# Reading a minibinder interface on a Bacteroidales Dabb protein

The target is a Dabb family protein from Bacteroidales.

Target sequence: MINHIVMFSLKGTDDERKEYAGRFRDAILSLPEKIPGLKGVDVHLNENPCENYDLMIHARFDSHEDLVTYSLHPDHLEAVGVIKTVIDSRACIDYNTED

Starting minibinder: GSEAAKRRLVLRFIRALVTAAGDIPDDEIDDLIEALEKDPDGYEEIFERVASIVLRYLKARVGGDPFFVEMIEEALKRLVAYFKRELEELERQ

A model of the two together, with the target as the first chain:
């Protein structure tokens, strides 16, 4: 199992960031039905106002080929487009688990 | 043994990227396979060639939008680095 963890921080007021993060979450959660190799995805919004990131995405794949397909898939690109004008920063880690 | 594993790795990479791009003509794919057969030790250069071809087709699909082009370039760069590292691991075995 390949685990793809991405965090974003967004520009804007607290209300603007929450609205964009919510729209982005909904777009990402719609992807498992559209992208065959995406085994599952979880999205969580930050609830601690003392922290700097607004949301976290955890996507799971059986192979690197499936991660490639997801990364370059038109529906994934469109989902990222929801926040394209307000992205402040992005962090990402990938790691394997045996399950 | 080892050469078969390297060939399988390269073919997996080619298949994944061609699938992602969707519209690559068969003659370009055939040219890549022919190049690999002529220089089977040229695996690293093949990764770069495949990524370059895929970038051309994906760039056209997004209409050249600079935001999406940059995102695609970074994804391809990371994937090439991953497969090169896997190839290096096979060469050490």
């Amino acid at each position: 199992m390949i685990n793809h963890i991405v965090m974003f921080s967004l520009k804007g007021t607290d209300d603007e960031r929450k609205e964009y993060a919510g729209r982005f979450r909904d777009a990402i959660l719609s992807l498992p039905e559209k992208i065959p190799g995406l085994k599952g995805v979880d999205v969580h919004l930050n609830e601690n106002p003392c922290e700097n990131y607004d949301l976290m995405i955890h996507a799971r794949f059986d192979s690197h080929e499936d991660l490639v397909t997801y990364s370059l898939h038109p529906d994934h690109l469109e989902a990222v487009g929801v926040i394209k004008t307000v992205i402040d920063s992005r962090a990402c880690i990938d790691y394997n688990t045996e399950d | 043994g080892s050469e078969a594993a390297k060939r399988r790795l390269v073919l997996r990479f080619i298949r994944a990227l061609v699938t992602a791009a969707g519209d690559i003509p068969d003659d370009e794919i055939d040219d890549l396979i022919e190049a690999l057969e002529k220089d089977p030790d040229g695996y690293e250069e093949i990764f770069e060639r495949v990524a370059s071809i895929v970038l051309r087709y994906l760039k056209a699909r997004v209409g050249g939008d600079p935001f999406f082009v940059e995102m695609i370039e970074e994804a391809l760069k990371r994937l090439v680095a991953y497969f090169k590292r896997e190839l290096e691991e096979l060469e050490r075995q």

All structures and binding effects described here are computed predictions, and none is an experimental measurement.

## Helices 3 and 4 of the binder

Round 1 tries Y82Q, which is predicted to be tolerated. Y82 sits on the binder's helix 4 and rests against the target's H64, and glutamine keeps that contact without an aromatic ring. Further along the helix, binder F68 picks up target K84 and binder A75 picks up target L72, while binder I72 loses target L77. With no net gain, the starting design remains the template, the best design so far and the one on which each new substitution is made.

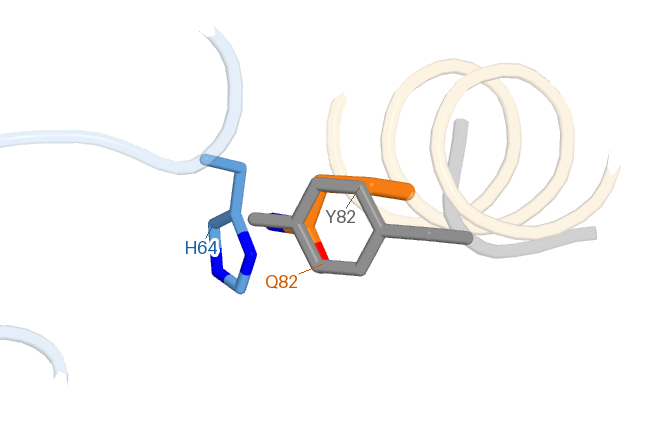
Y82Q beside target H64, with the old side chain in gray, the new one in orange and target residues in blue. In every panel, a dashed line is a polar contact in that particular model; the text counts only contacts that most of the models share.

In round 2, R61M leaves predicted binding about the same. The arginine, on helix 3, lies against target P74, and methionine does likewise. Proline offers a nonpolar ring and no charge to pair with, so the useful part of arginine here is probably its hydrocarbon stem, which methionine can imitate. The template keeps R61.

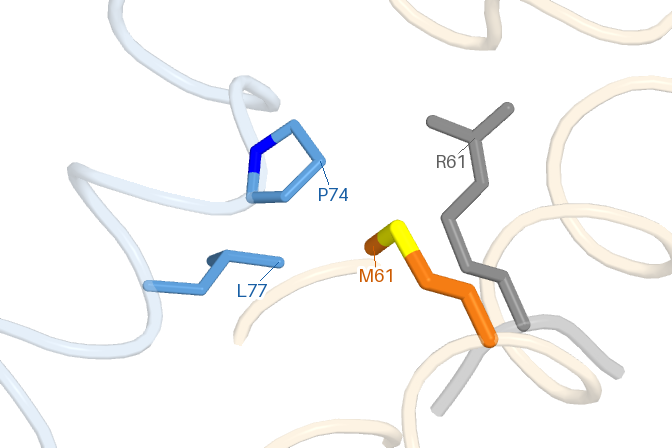
R61M with target residues P74 and L77.

F67W, in round 3, is predicted to bind worse. F67 of helix 4 covers a patch made of target V80, K84 and I87, and tryptophan reaches the same residues. The contacts therefore don't explain the loss. One possibility is that the larger indole ring fits the patch less comfortably than a phenyl ring does.

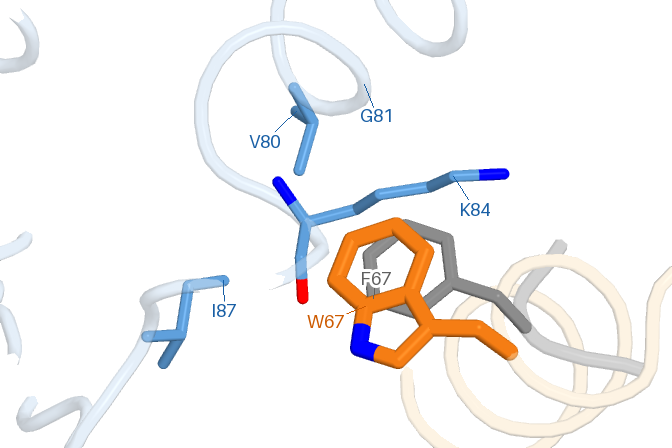
F67W with target residues V80, G81, K84 and I87.

Round 4 puts a polar side chain at the same position with F67Q, and this is predicted to be damaging. Glutamine holds on to target K84 but gives up V80 and I87. The neighborhood rearranges as well: the salt bridge to K84 passes from binder D65 to binder E70, binder M71 gains K84, and binder F68 trades target G81 for E78.

The new contacts apparently cannot make up for uncovering the valine and isoleucine. Taken with the tryptophan result, this suggests that the patch favors a nonpolar group of about phenylalanine's size and shape. F67 stays.

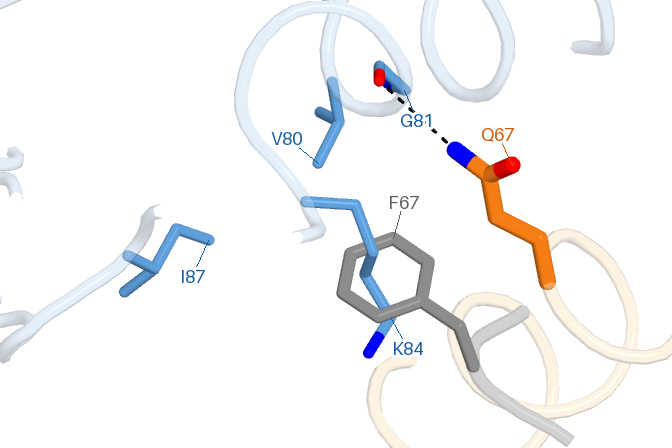
F67Q with target residues V80, G81, K84 and I87.

## Helices 1 and 4 near target H64, V68 and L72

Round 5 tests L17V on helix 1, and the model predicts essentially no change in binding. Leucine only grazes target V68 and L72, and the shorter valine retains just a faint contact with V68. A side chain that contributes so little to the interface probably has little to lose by shrinking. The substitution is not carried forward.

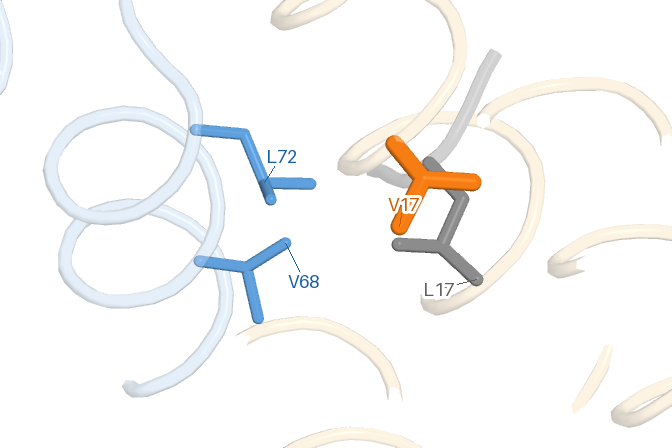
L17V with target residues V68 and L72.

I72V is predicted to be tolerated in round 6. The binder's I72, on helix 4, lies against the target's L72 and L77. Valine, one carbon smaller, leaves L77 and only brushes the target's L72. Other binder residues also cover these leucines, including L58, F68 and M71, which may be why the trimming goes unpunished. The template keeps its isoleucine.

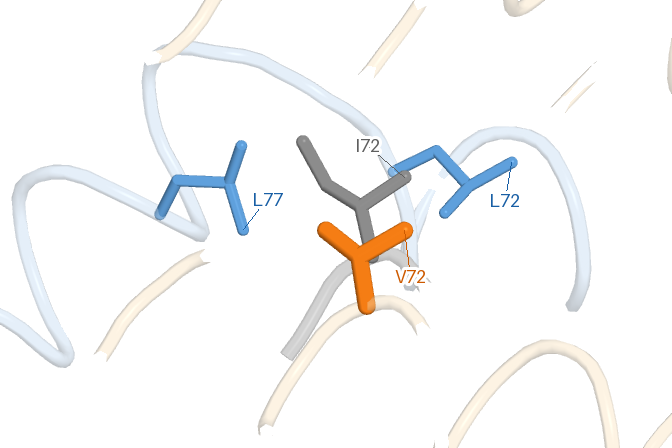
Binder substitution I72V with target residues L72 and L77.

For round 7 the substitution is V18A, predicted to be neutral. Neither valine nor alanine at this helix 1 position makes a lasting contact with the target, so a flat result is unsurprising. Some distance away, binder F68 gains target K84, as it did in round 1, again with no overall benefit. The template is unchanged.

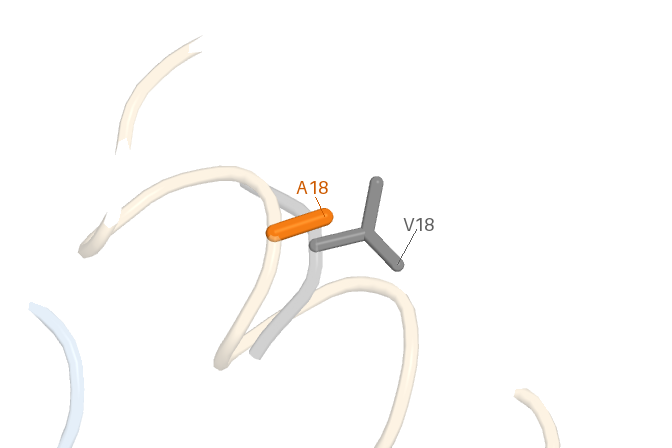
V18A, with no target residue close enough to be drawn.

Round 8 brings Y82S, and predicted binding stays about level. Serine is too short to do more than skim target H64, where tyrosine made full contact. Elsewhere, binder F68 exchanges target G81 for K84, binder A75 gains target L72, and binder M71 and I72 both slip off target L77. Since even removing most of the side chain makes little difference, position 82 seems to carry little of the load. Y82 is retained.

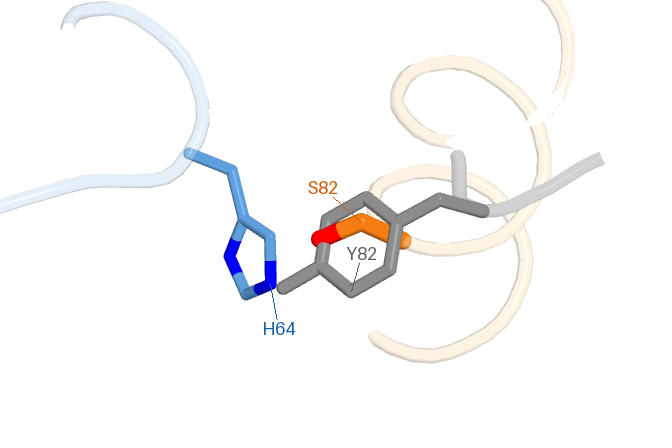
Y82S beside target H64.

## Around target E65, K84 and H64

R12F, the substitution in round 9, is predicted to bind worse. R12 extends from helix 1 to form a salt bridge with target E65. Phenylalanine has no charge to offer the glutamate and hardly reaches it, and binder M71 also loses its contact with target L77. The broken ion pair is the likeliest cause. The arginine at position 61 could be replaced at no apparent cost, but this one has an acidic partner, and it stays in the template.

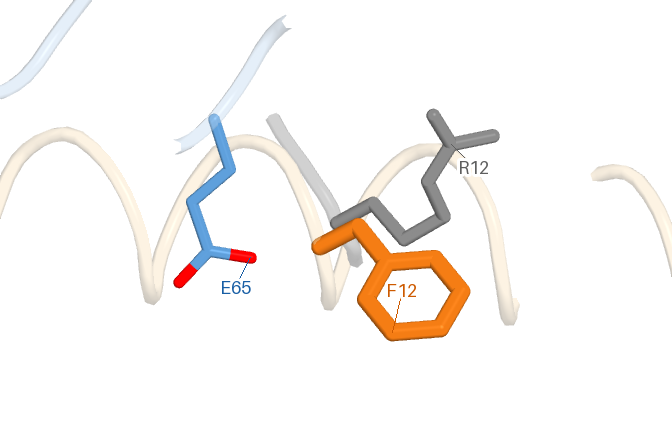
R12F beside target E65.

In round 10, M71D is predicted to be damaging. The methionine, on helix 4, lies across the nonpolar side chains of target L77 and V80. Aspartate abandons both and instead contacts target K84, forming a salt bridge with it, while binder L76 gains target L72.

A new salt bridge looks attractive, but one exposed to water often yields little, because both charges are already well solvated. Here it probably fails to pay for the lost hydrophobic contact. The template keeps M71.

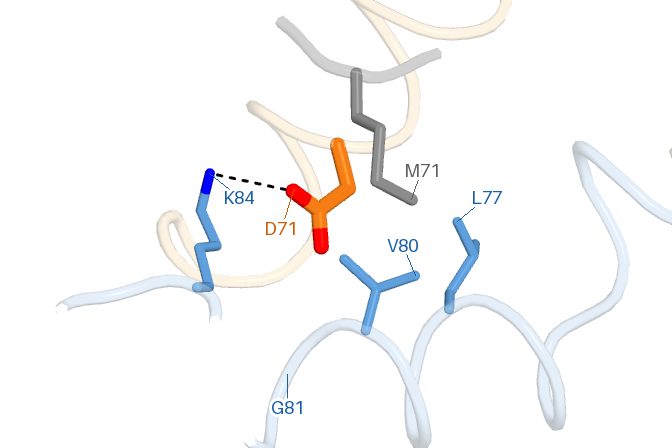
M71D with target residues L77, V80, G81 and K84.

Round 11 tries Y82R, which is predicted to be tolerated. Arginine lies against target H64 as tyrosine did and adds a hydrogen bond to it, yet the design does not move ahead. Tyrosine, glutamine, serine and arginine all give similar results here, which suggests a forgiving position where an extra polar contact is worth little. The starting design is still the template.

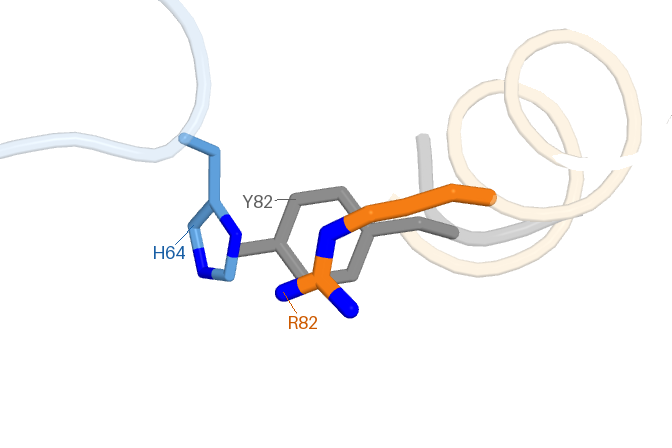
Y82R beside target H64.

## The target helix from H64 to T69

R78F is predicted to be advantageous in round 12. The original arginine on helix 4 sits close to target R90, placing like charges together. Phenylalanine removes that pairing and settles against target H64 and V68. Other parts of the helix adjust too: binder L79 gains target H64, binder A75 gains target L72 and binder F68 gains target K84, while binder I72 lets go of target L77.

An aromatic ring suits this spot chemically, since it can lie against both a histidine ring and a valine's methyl groups. The gain could come from that packing, from relief of the repulsion, or from both, and this round cannot separate them. The R78F design becomes the template.

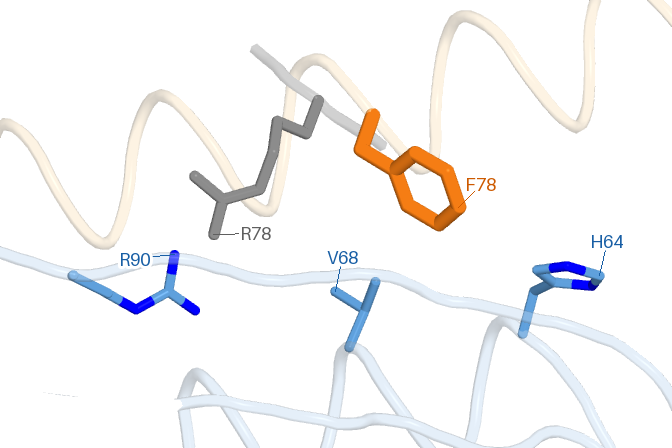
R78F with target residues H64, V68 and R90.

Round 13 makes A16V on the new template, and the result is predicted to bind worse. Alanine on helix 1 sits against target E65, and valine does too, but binder L79 loses its newly acquired contact with target H64. Valine is bulkier, branched close to the backbone and less comfortable in a helix. It may nudge the binder away from a surface that alanine fits closely. A16 is kept.

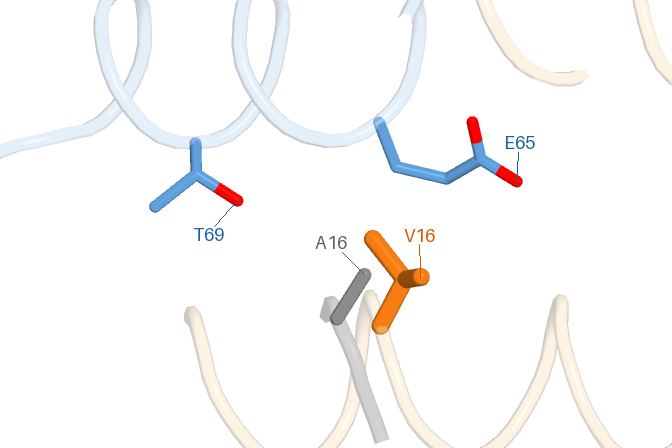
A16V with target residues E65 and T69.

## Helix 4 opposite target S71 and L72

In round 14, A75Y is predicted to be strongly damaging. Alanine at this helix 4 position contacts target L72. Tyrosine keeps L72 and extends to target S71 and H76, while binder L79 again parts from target H64. Reaching more of the target is evidently no guarantee of a better design. A plausible reading is that the broad, rigid ring can only be accommodated by shifting the helix and disturbing its neighbors. The substitution is dropped.

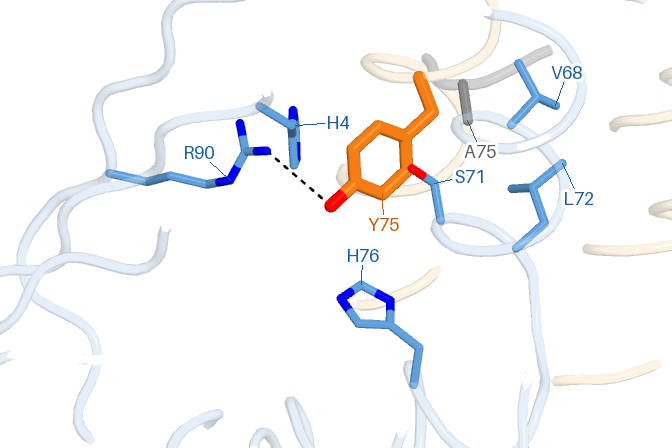
A75Y with target residues H4, V68, S71, L72, H76 and R90.

With A75K in round 15, the design is predicted to bind better. Lysine lies along target S71 and L72, extending the contact that alanine made, and binder L79 stays on target H64. There are apparent costs: binder M71 loses target V80, and the lysine's positive charge ends up near target R90.

Charge complementarity does not explain this gain, so shape is the better guess. Lysine's slim, flexible hydrocarbon chain may follow the surface where a tyrosine ring cannot, and that packing may outweigh the repulsion. The template now carries R78F + A75K.

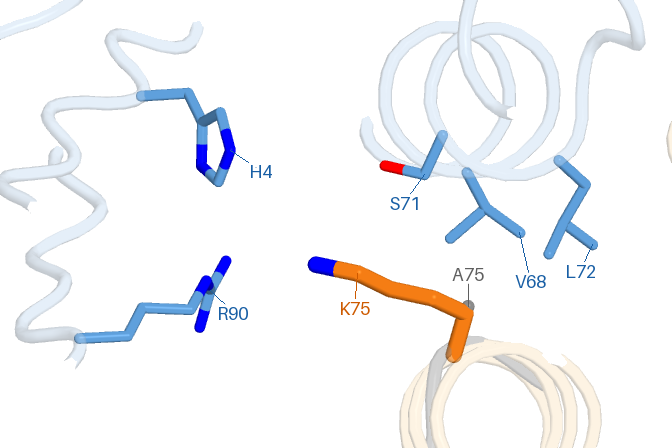
A75K with target residues H4, V68, S71, L72 and R90.

Round 16 tests K75G, which is predicted to bind far worse. Glycine removes the charge near target R90, but it also gives up the packing against S71 and L72, leaving only glancing contact with target V68 and L72. Binder M71 regains target V80, and binder L79 loses target H64.

The result fits the idea that the lysine's chain does useful work. Glycine also tends to destabilize helices, so some of the loss may arise within the binder itself. K75 stays.

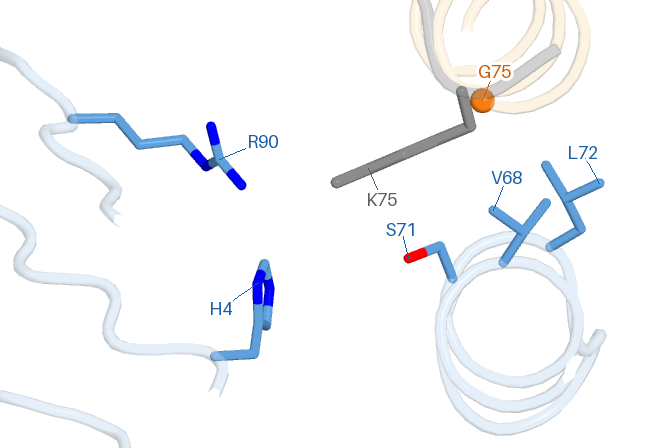
K75G with target residues H4, V68, S71, L72 and R90.

L76I, in round 17, is predicted to be tolerated. Leucine on helix 4 rests on target L72, and its isomer makes only light contact there. Meanwhile a backbone hydrogen bond appears between binder A16 and target T69. These changes may offset each other, or both may simply be minor. The template keeps L76.

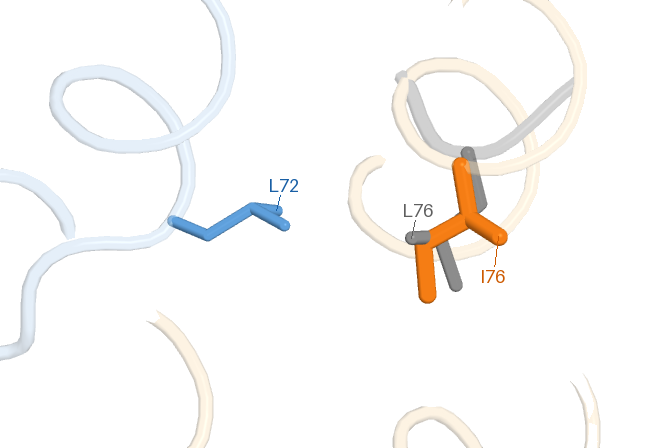
L76I beside target L72.

## Helix 4 opposite target H64 and V68

Round 18 tries F78Q, and it is predicted to be severely damaging. Phenylalanine lies against target H64 and V68, whereas glutamine finds no stable partner on the target. The adjacent binder residue, L79, loses target H64 and E65. Binder F68 recovers target G81 and binder I72 recovers target L77, but this does not rescue the design.

Glutamine is uncharged, like phenylalanine, so merely avoiding a positive charge near target R90 is not enough to match the template. The ring's own packing appears to matter, and F78 is retained.

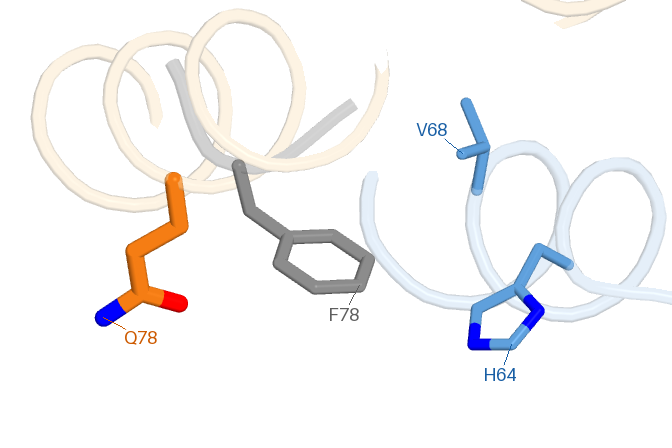
F78Q with target residues H64 and V68.

In round 19, F78L is predicted to bind much worse than the template. Leucine is hydrophobic, yet it too fails to keep hold of target H64 and V68, and binder L79 again loses target H64 and E65. Nonpolar character alone thus seems insufficient. The site probably needs the reach and flat face of the aromatic ring, which may also help seat L79. The template keeps F78.

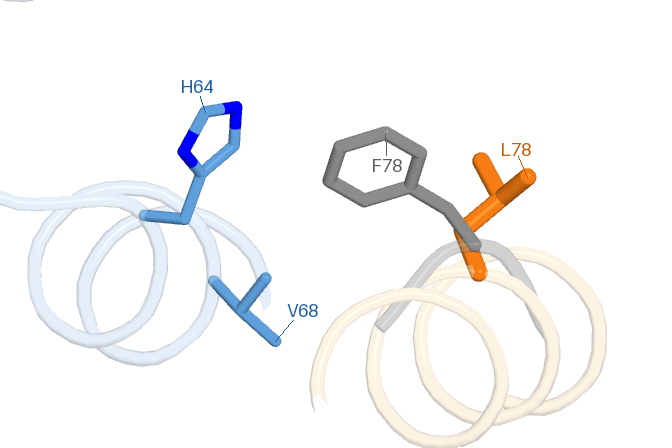
F78L with target residues H64 and V68.

## What the predictions favor against this target

The best design overall is the one from round 15, carrying R78F + A75K. It is predicted to bind far better than the starting design, and its interface is modelled with confidence.

Final sequence: GSEAAKRRLVLRFIRALVTAAGDIPDDEIDDLIEALEKDPDGYEEIFERVASIVLRYLKARVGGDPFFVEMIEEKLKFLVAYFKRELEELERQ

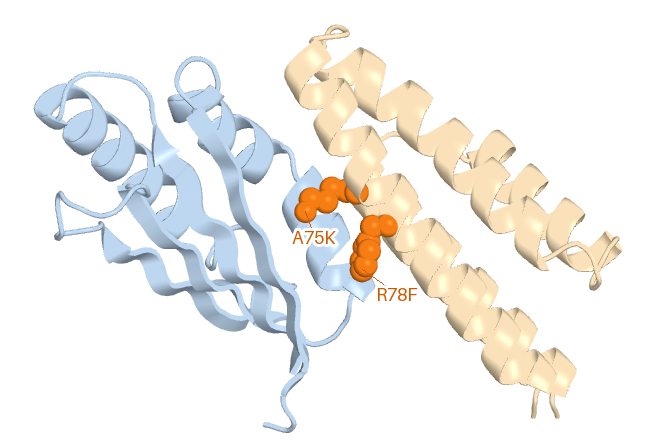
The whole final complex, with the target in pale blue, the binder in pale orange and the side chains that differ from the start as orange spheres.

The predictions favor a binder that lays helix 4 along the target's helical surface with well-fitted nonpolar contacts. Among the side chains tried, phenylalanine is preferred at binder position 78, against target H64 and V68, and at position 67, against target V80, K84 and I87. Between them, position 75 favors lysine, probably for its long, slender chain along target S71 and L72, and position 71 favors methionine over aspartate beside target L77. On helix 1, the predictions favor arginine at position 12 to pair with target E65, and a small alanine at position 16.

Binder F68, L79 and D65 also engage the target in the final model, though their importance was not tested directly. The contact between L79 and target H64 is worth watching, because it disappears in every design that falls behind after R78F. Binder positions 17, 18, 61, 72, 76 and 82 accept the substitutions tried with little predicted effect.

The predictions argue against replacing nonpolar contacts with polar or charged ones at binder positions 67, 71 and 78, even when a new salt bridge results. They also disfavor breaking the ion pair with target E65, adding bulk with valine at 16, tryptophan at 67 or tyrosine at 75, and cutting back to glycine at 75 or leucine at 78.